Researcher: The target is PH0883, an iron-sulfur cluster assembly SufBD family protein from Pyrococcus horikoshii: MLLNGEDGSMTIKINHVKEYEALVEIYKKEGLDTSLFGNRIAAIIISGDKIIGLNSVPGVKIRGEEVENGVKADIEIADNVKLPFPIHLCTGYLRSEGYQKVIFNIKIGKNSIVKFTSHCIFPYAKDFSHEALTSIKVGENSWVSYEDEHIHGEGVRMISKTEIELNKNARYTGKFSLTKHRAKELKLEMIANLGERSVLELESKVKAVKDDSVEVREVAYLKGAYSRANLKSTVIAFDEARANVVNEAYGFGDYAKGHVECHEIVKGNADVQTVPLLRVKNDKAELTHEASIGRINEAQLMQLMAKGLTDEEATELIIRGLLGEY

The starting nanobody is: EVQLVESGGGLVQPGGSLTLSCAASGFTFSSYALAWYRQAPGKKRELVAGITSGGYTVYMDSVKGRFTISRDNAKNSVYLQMNSLRAEDTAVYYCAKILWYRGSYDYWGQGTLVTVSS

Backbone model:
Amino acid sequence: MLLNGEDGSMTIKINHVKEYEALVEIYKKEGLDTSLFGNRIAAIIISGDKIIGLNSVPGVKIRGEEVENGVKADIEIADNVKLPFPIHLCTGYLRSEGYQKVIFNIKIGKNSIVKFTSHCIFPYAKDFSHEALTSIKVGENSWVSYEDEHIHGEGVRMISKTEIELNKNARYTGKFSLTKHRAKELKLEMIANLGERSVLELESKVKAVKDDSVEVREVAYLKGAYSRANLKSTVIAFDEARANVVNEAYGFGDYAKGHVECHEIVKGNADVQTVPLLRVKNDKAELTHEASIGRINEAQLMQLMAKGLTDEEATELIIRGLLGEY
Amino acid sequence: EVQLVESGGGLVQPGGSLTLSCAASGFTFSSYALAWYRQAPGKKRELVAGITSGGYTVYMDSVKGRFTISRDNAKNSVYLQMNSLRAEDTAVYYCAKILWYRGSYDYWGQGTLVTVSS
């Protein structure tokens, strides 16, 4: 085998069986869900500038185009589609050096419920630049969740820009996590435009260590009446890392409601700056923010380790306490 | 390049004393907590003593009152004074930089052997 199975009406082209199998093995080693490679899963599997797997299912059409240094994909979900399984976006780069650009254009029809599971897989990267441009348009009354978890080597420079448009009554929940592998250099930007009665929930969690540099910008334009946004950013920074987080909310619609949360956990000489920017443009709109800053206590950490916890276990316990998750 | 070089081990009788030293380079020593670990044959490496960047110390229960960890930031060095040594203290001793992040790096040196026997 070398090809994704067909469970819909599209033609699948797979030219790189060994690379495909390598990605599956990396998912296994890292504890990611290998069922995402199943033939009932709508998916696009990218390695370098090649599409190595492509599968559509009823209600989901995926078209991919190999371009200079990357891939451009159009993903269309029809009206009235309620998927029982996630749509899988796998972006791989298995070389140690180079550049990759990926462009996703995602359009969800009306009255649809879908989940995206996205993984970027760069385990051997030592000097690698990745650029991602994503456009997501969510039709009326549709619910979308988008979960993004990455596996990086020690030398990734990542720029990711996402634009989200929410039509009337649309809901979008987005989660980005880079906490188990090196951030190195990360620039993440998410800009959302909210229609009437739409709901946006964005959560980003980034851990920066050593000399990592992290920039996060999340922006919500609450244009429609009764639109709602919740932007939550958590930055954990150790060693000599630097992070800058800007969360912006603009209240244009009548009775629009936005909330911005920024949480910082700092150890060592790390420097973290978070900036909420709230602009009320309608006297019936309400924007609020909340921020917390915690510093890890080295003595508490060492006391836990002296009682037999690993440094990972002790660190996780302290972080959970600082975030109020007890 | 992070380097941690242990020295001062040797053969000693029960009840005797030894001072272990660890010279460090390749990182900002004063900003990090340091620790001594030990590994006896057939056993896992275990934490013996730790010292924070601010000088607060911790010890595993079996060495409290007998061992003292200290640091000299001017010399980029950490020390372990071991008194009232027992046979069960026989192990290879390693110094380590405490890591919050468990990435692909492991900064273990060769260690220094301490043997306690009659």

Where is the site?

Modeller: It is mostly helical, spanning I296 to E312, with D239, E240 and K267 to N269 alongside. Numbering is sequential along each chain, so residues above 200 are the target's and the others named here are the binder's. All structures and outcomes are computed, not measured. The starting design has no reliable placement on the target.

Researcher: Does A33→Y + L34→V + G50→V + Y56→L + V58→Y make the association less stable?

Modeller: No, predicted stability is equally poor. These CDR1 and CDR2 substitutions leave the placement uncertain, so the starting design stays.

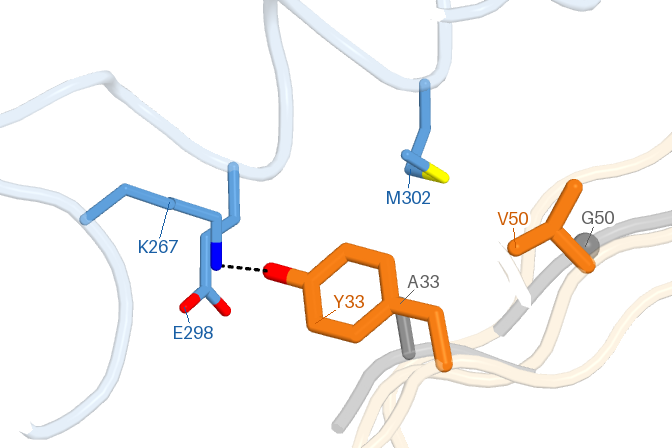
A33→Y and G50→V near target K267, E298 and M302, with old side chains gray, new ones orange and target residues blue. Only one of the repeated predictions is pictured each time, with dashes for its possible hydrogen bonds; some don't hold up in repeat predictions, and the text doesn't count them.

Researcher: Could Y32→R + Y56→S + L99→T give a tighter hold?

Modeller: No, the modelled hold stays just as poor. More polar side chains across the CDRs yield no dependable pose, and they are dropped.

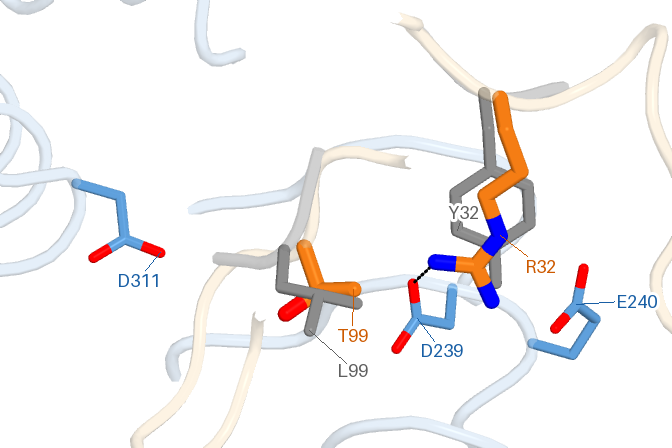
Y32→R and L99→T near target D239, E240 and D311.

Researcher: Does the A33→S + Y56→S + L99→T variant bind more tightly than the start?

Modeller: No, about as tightly, by prediction. Small hydroxyl side chains also leave the pose unresolved, so the start remains.

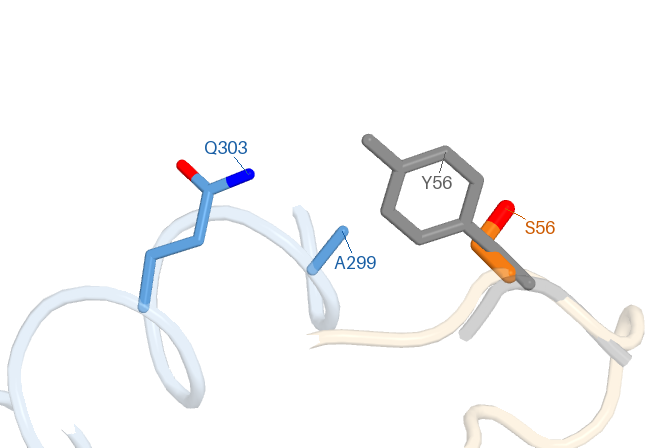
Y56→S near target A299 and Q303.

Researcher: Rank A35→G + Y56→R + K97→A + I98→K + Y105→W against the start: which binds more strongly?

Modeller: The variant is predicted stronger and becomes the best design so far. A defined pose appears: in CDR3, K98 forms a salt bridge with target D311 and W105 rests against M305, while R56 in CDR2 meets A299. G35 and A97 make no lasting contact. Charge pairing and nonpolar packing plausibly help, but no substitution is isolated here.

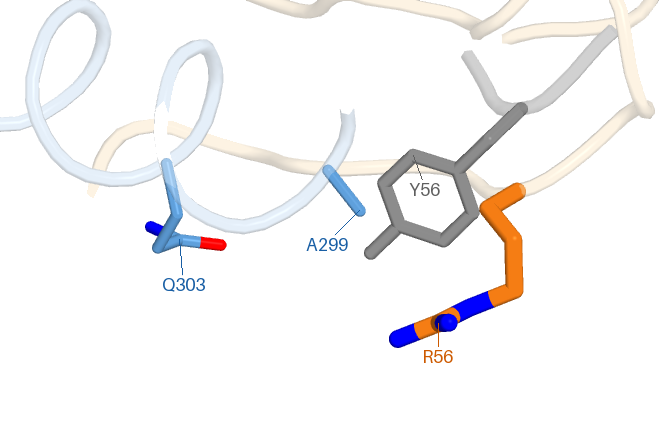
Y56→R near target A299 and Q303.

Researcher: Would R56→T + G103→P + S104→G be worth keeping?

Modeller: Yes, predicted binding improves, and all three are kept. T56 still touches A299. P103 lies against E312, whereas glycine only grazed D311, and G104 adds a backbone hydrogen bond to D311. W105 also reaches M302. These gains may outweigh losing W100's packing on L301 and the backbone hydrogen bonds from Y59 to Q303 and Y101 to K267.

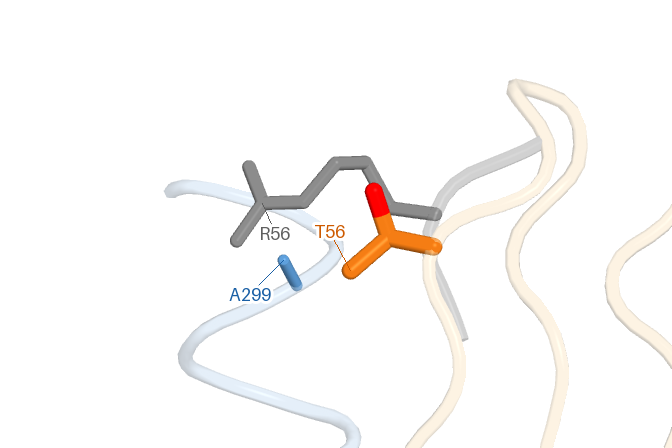
R56→T beside target A299.

Researcher: Is binding better after D61→E + P103→G + G104→S, or not?

Modeller: Not better; it is predicted about unchanged, so none is kept. Framework position 61 loses its salt bridge with K307, and the CDR3 reversions give up the E312 packing and D311 hydrogen bond. Perhaps in compensation, W100 regains L301, while Y101 touches D239 and recovers its bond to K267.

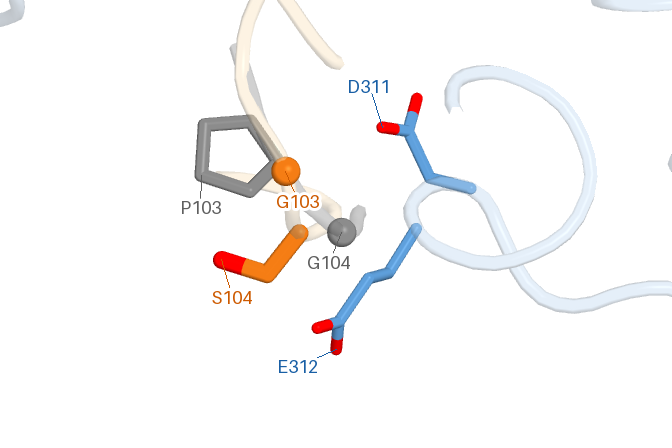
P103→G and G104→S near target D311 and E312.

Researcher: Does Y101→F make the association less stable?

Modeller: Yes, the modelled association is less stable, so tyrosine stays. Both rings sit against K267 and G268, so those contacts do not explain it. The hydroxyl, the only chemical difference, presumably matters in this polar patch.

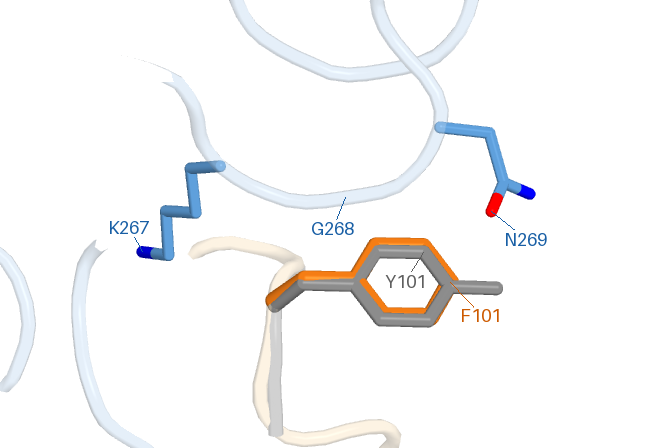
Y101→F near target K267, G268 and N269.

Researcher: Could A33→S tighten the hold?

Modeller: No, the predicted hold stays similar, and alanine remains. Serine keeps the M302 contact and hydrogen-bonds to E298, while Y59 regains its bond to Q303. New hydrogen bonds may only repay the cost of displacing water.

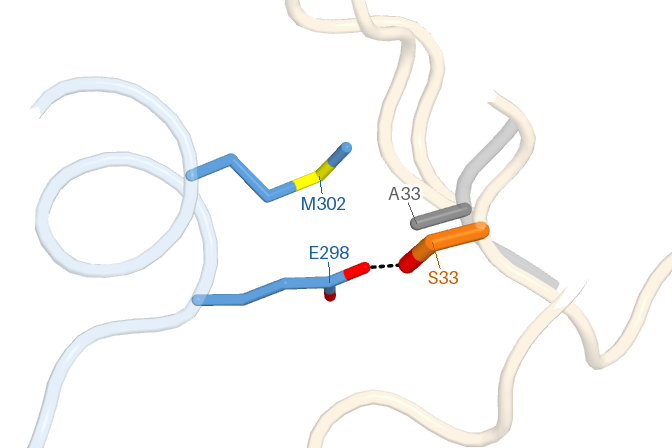
A33→S near target E298 and M302.

Researcher: Does the A33→T + K64→E variant bind more tightly than the best design so far?

Modeller: Yes, slightly more tightly in the prediction, and both carry forward. T33 bonds to E298 while still touching M302. Framework K64 sat near the target's positive K307; glutamate removes that repulsion without making a stable contact. Since serine's similar bond brought no clear gain, charge relief may contribute, though the effects are not separated.

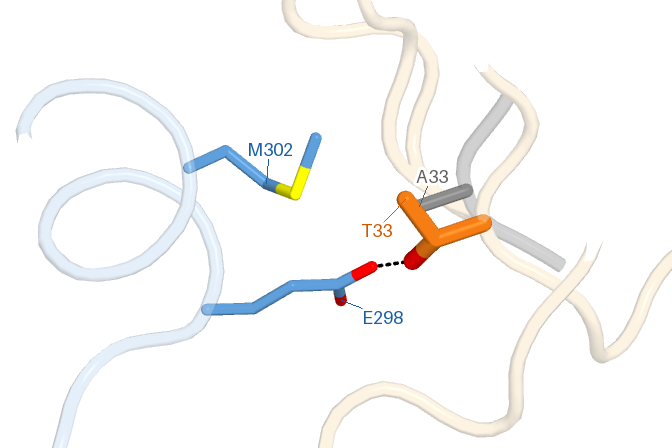
A33→T near target E298 and M302.

Researcher: Which binds more strongly, K98→A or the best design so far?

Modeller: The best design so far, by a large predicted margin. Alanine loses the salt bridge with D311, and V58 comes away from A306. This single substitution suggests that K98, which stays, anchors CDR3.

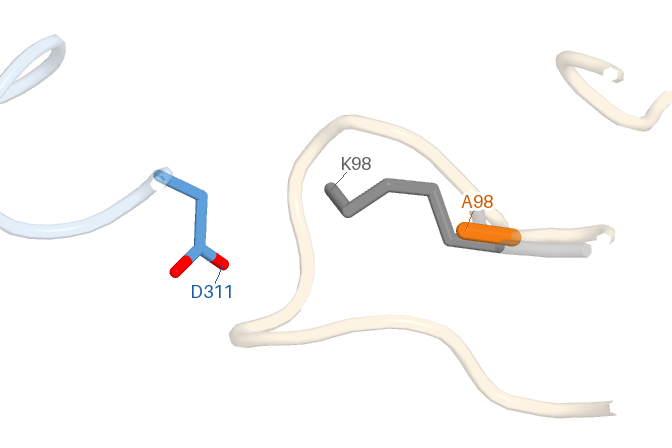
K98→A beside target D311.

Researcher: If S53→R were adopted, would it be worth keeping?

Modeller: Yes, computed binding improves slightly, so it is kept. This CDR2 position retains its backbone hydrogen bond to E298 and trades serine's side-chain bond for packing and a salt bridge. A long, positive side chain seems to suit that glutamate.

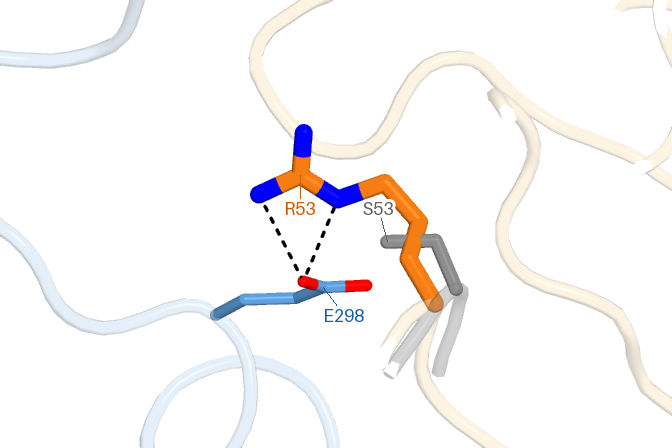
S53→R beside target E298.

Researcher: Is binding better after S31→K?

Modeller: No, it is predicted about the same, and serine stays. Neither residue engages the target steadily from this CDR1 position. W100 gains contact with G268 and Y101 a backbone bond to K267, without evident benefit.

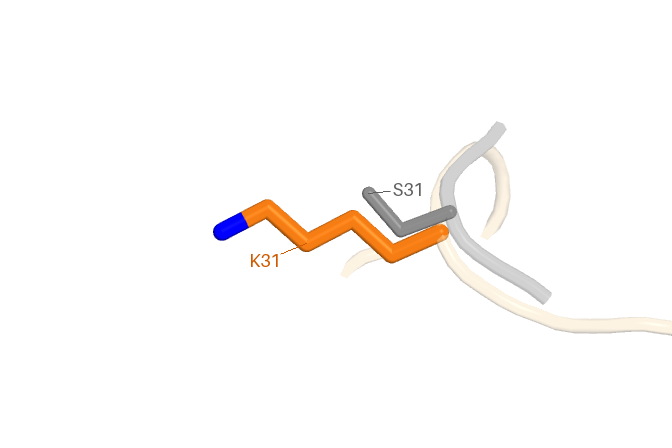
S31→K, with no target residue close enough to draw.

Researcher: Does T33→I + R53→Y + W105→Y destabilize the association?

Modeller: Yes, it is predicted far less stable, and the variant is dropped. The binder can no longer be placed reliably. Previously T33 and R53 held E298, and W105 covered M302 and M305. Isoleucine lacks the hydroxyl, and tyrosine lacks both arginine's charge and tryptophan's breadth, so any of the three could contribute.

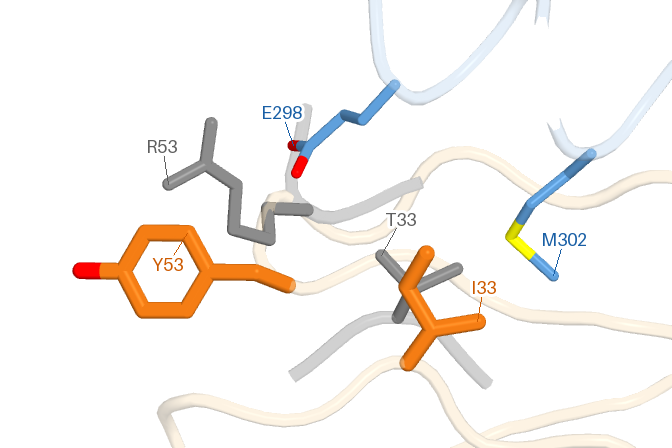
T33→I and R53→Y near target E298 and M302.

Researcher: Could S31→K + T56→Y + G104→N give a tighter hold?

Modeller: Yes, a slightly tighter one is expected, and all three carry forward. Y56 keeps A299 and extends to Q303, packing and hydrogen-bonding there, while Y101 gains its backbone bond to K267. K31 remains unengaged, N104 loses the D311 bond, and L47 and T52 leave A306 and A299, respectively. That trade may explain the small margin.

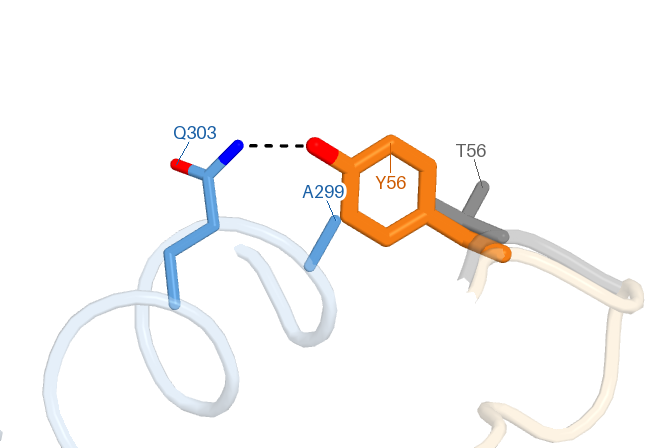
T56→Y near target A299 and Q303.

Researcher: Does the Y56→F + P103→N variant bind more tightly than the best design so far?

Modeller: No, less tightly by prediction, so neither is kept. F56 packs like tyrosine but cannot hydrogen-bond to Q303. N103 exchanges proline's packing against D311 and E312 for a bond to K267. Either loss could matter, despite K98's added packing against M305 and D311.

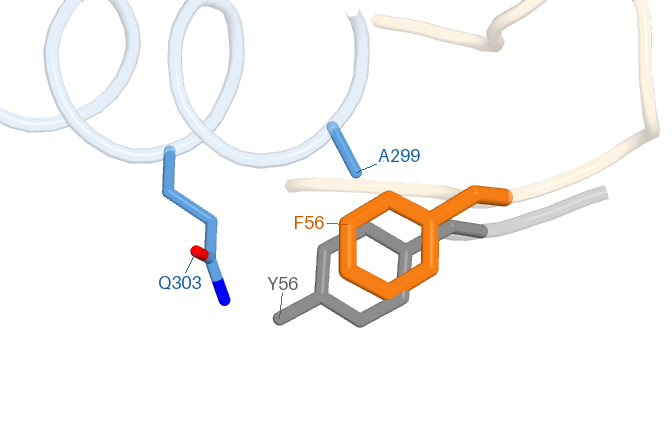
Y56→F near target A299 and Q303.

Researcher: How does Y56→H + Y101→N rank against the best design so far?

Modeller: The variant is predicted weaker and is set aside. H56 touches A299 but loses Q303. N101 keeps the K267 and G268 packing but loses tyrosine's D239 contact and its bonds to E240 and K267. R53 also stops packing against E298, though L47 regains A306. Both replacements are shorter, and the loss at 101 would fit a need for tyrosine's far-reaching hydroxyl.

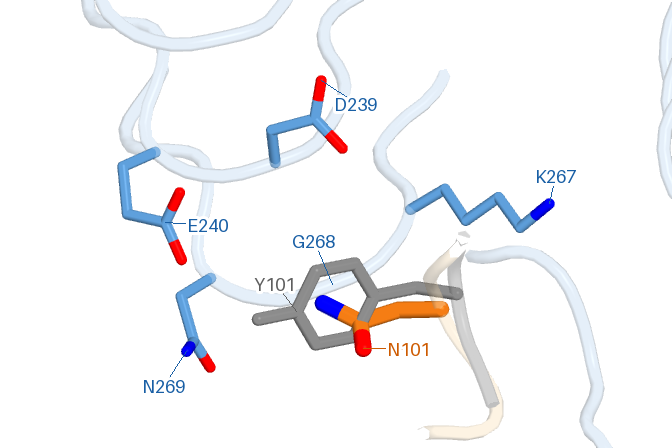
Y101→N near target D239, E240, K267, G268 and N269.

Researcher: Would T33→S + Y56→T + L99→I be worth adopting?

Modeller: Yes, modelled binding improves slightly, and they are kept. S33 retains the E298 bond but loses M302, T56 retains A299 but loses Q303, and position 99 still makes no firm contact. L47 returns to A306 and T52 to A299, so smaller side chains may let their neighbours settle closer. The Q303 bond appears dispensable in this combination.

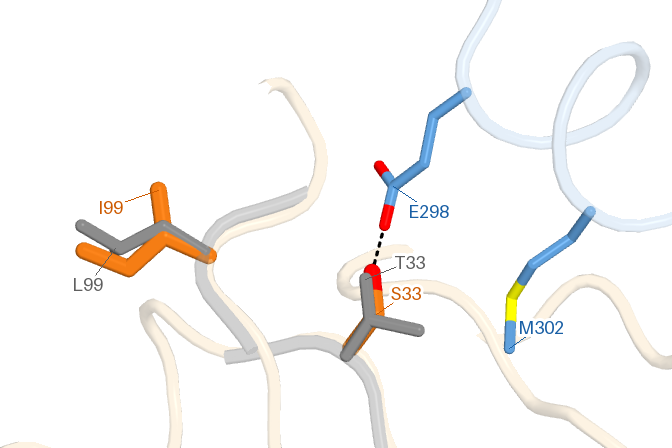
T33→S and L99→I near target E298 and M302.

Researcher: Which design is best overall?

Modeller: That last variant, predicted to bind far better than the start, with moderate confidence in its interface: EVQLVESGGGLVQPGGSLTLSCAASGFTFSKYSLGWYRQAPGKKRELVAGITRGGTTVYMDSVEGRFTISRDNAKNSVYLQMNSLRAEDTAVYYCAAKIWYRPNWDYWGQGTLVTVSS

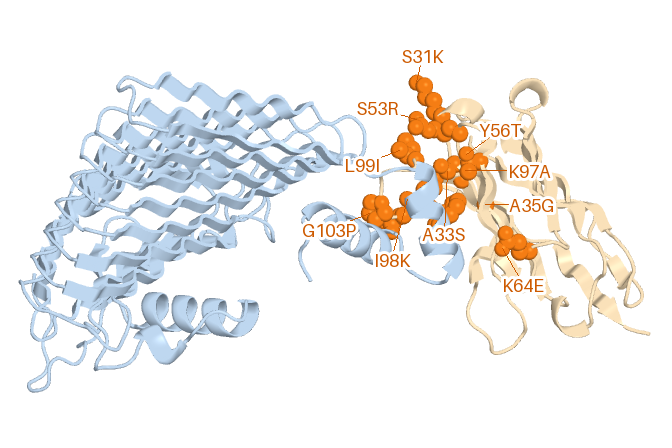
The final complex, with the target pale blue, the binder pale orange and side chains that differ from the start as orange spheres.

Researcher: What does this target want from a binder?

Modeller: The predictions favor complementary charges around a nonpolar patch. Single substitutions support lysine at 98 for target D311 most strongly, then tyrosine at 101, which finally hydrogen-bonds to E240 and N269, and more modestly arginine at 53 for E298. R102 pairs with E240 and D61 with K307, though neither is tested alone.

Packing comes from L47, V58 and W105 across M302, M305 and A306, from W100 around I296 and L301, and from P103 at D311 and E312. Position 33 accommodates serine or threonine, and 56 threonine or tyrosine.

The predictions disfavor alanine at 98, removing the hydroxyl at 101, and replacing the E298 partners and W105 together. A positive charge near target K307 may also be best avoided.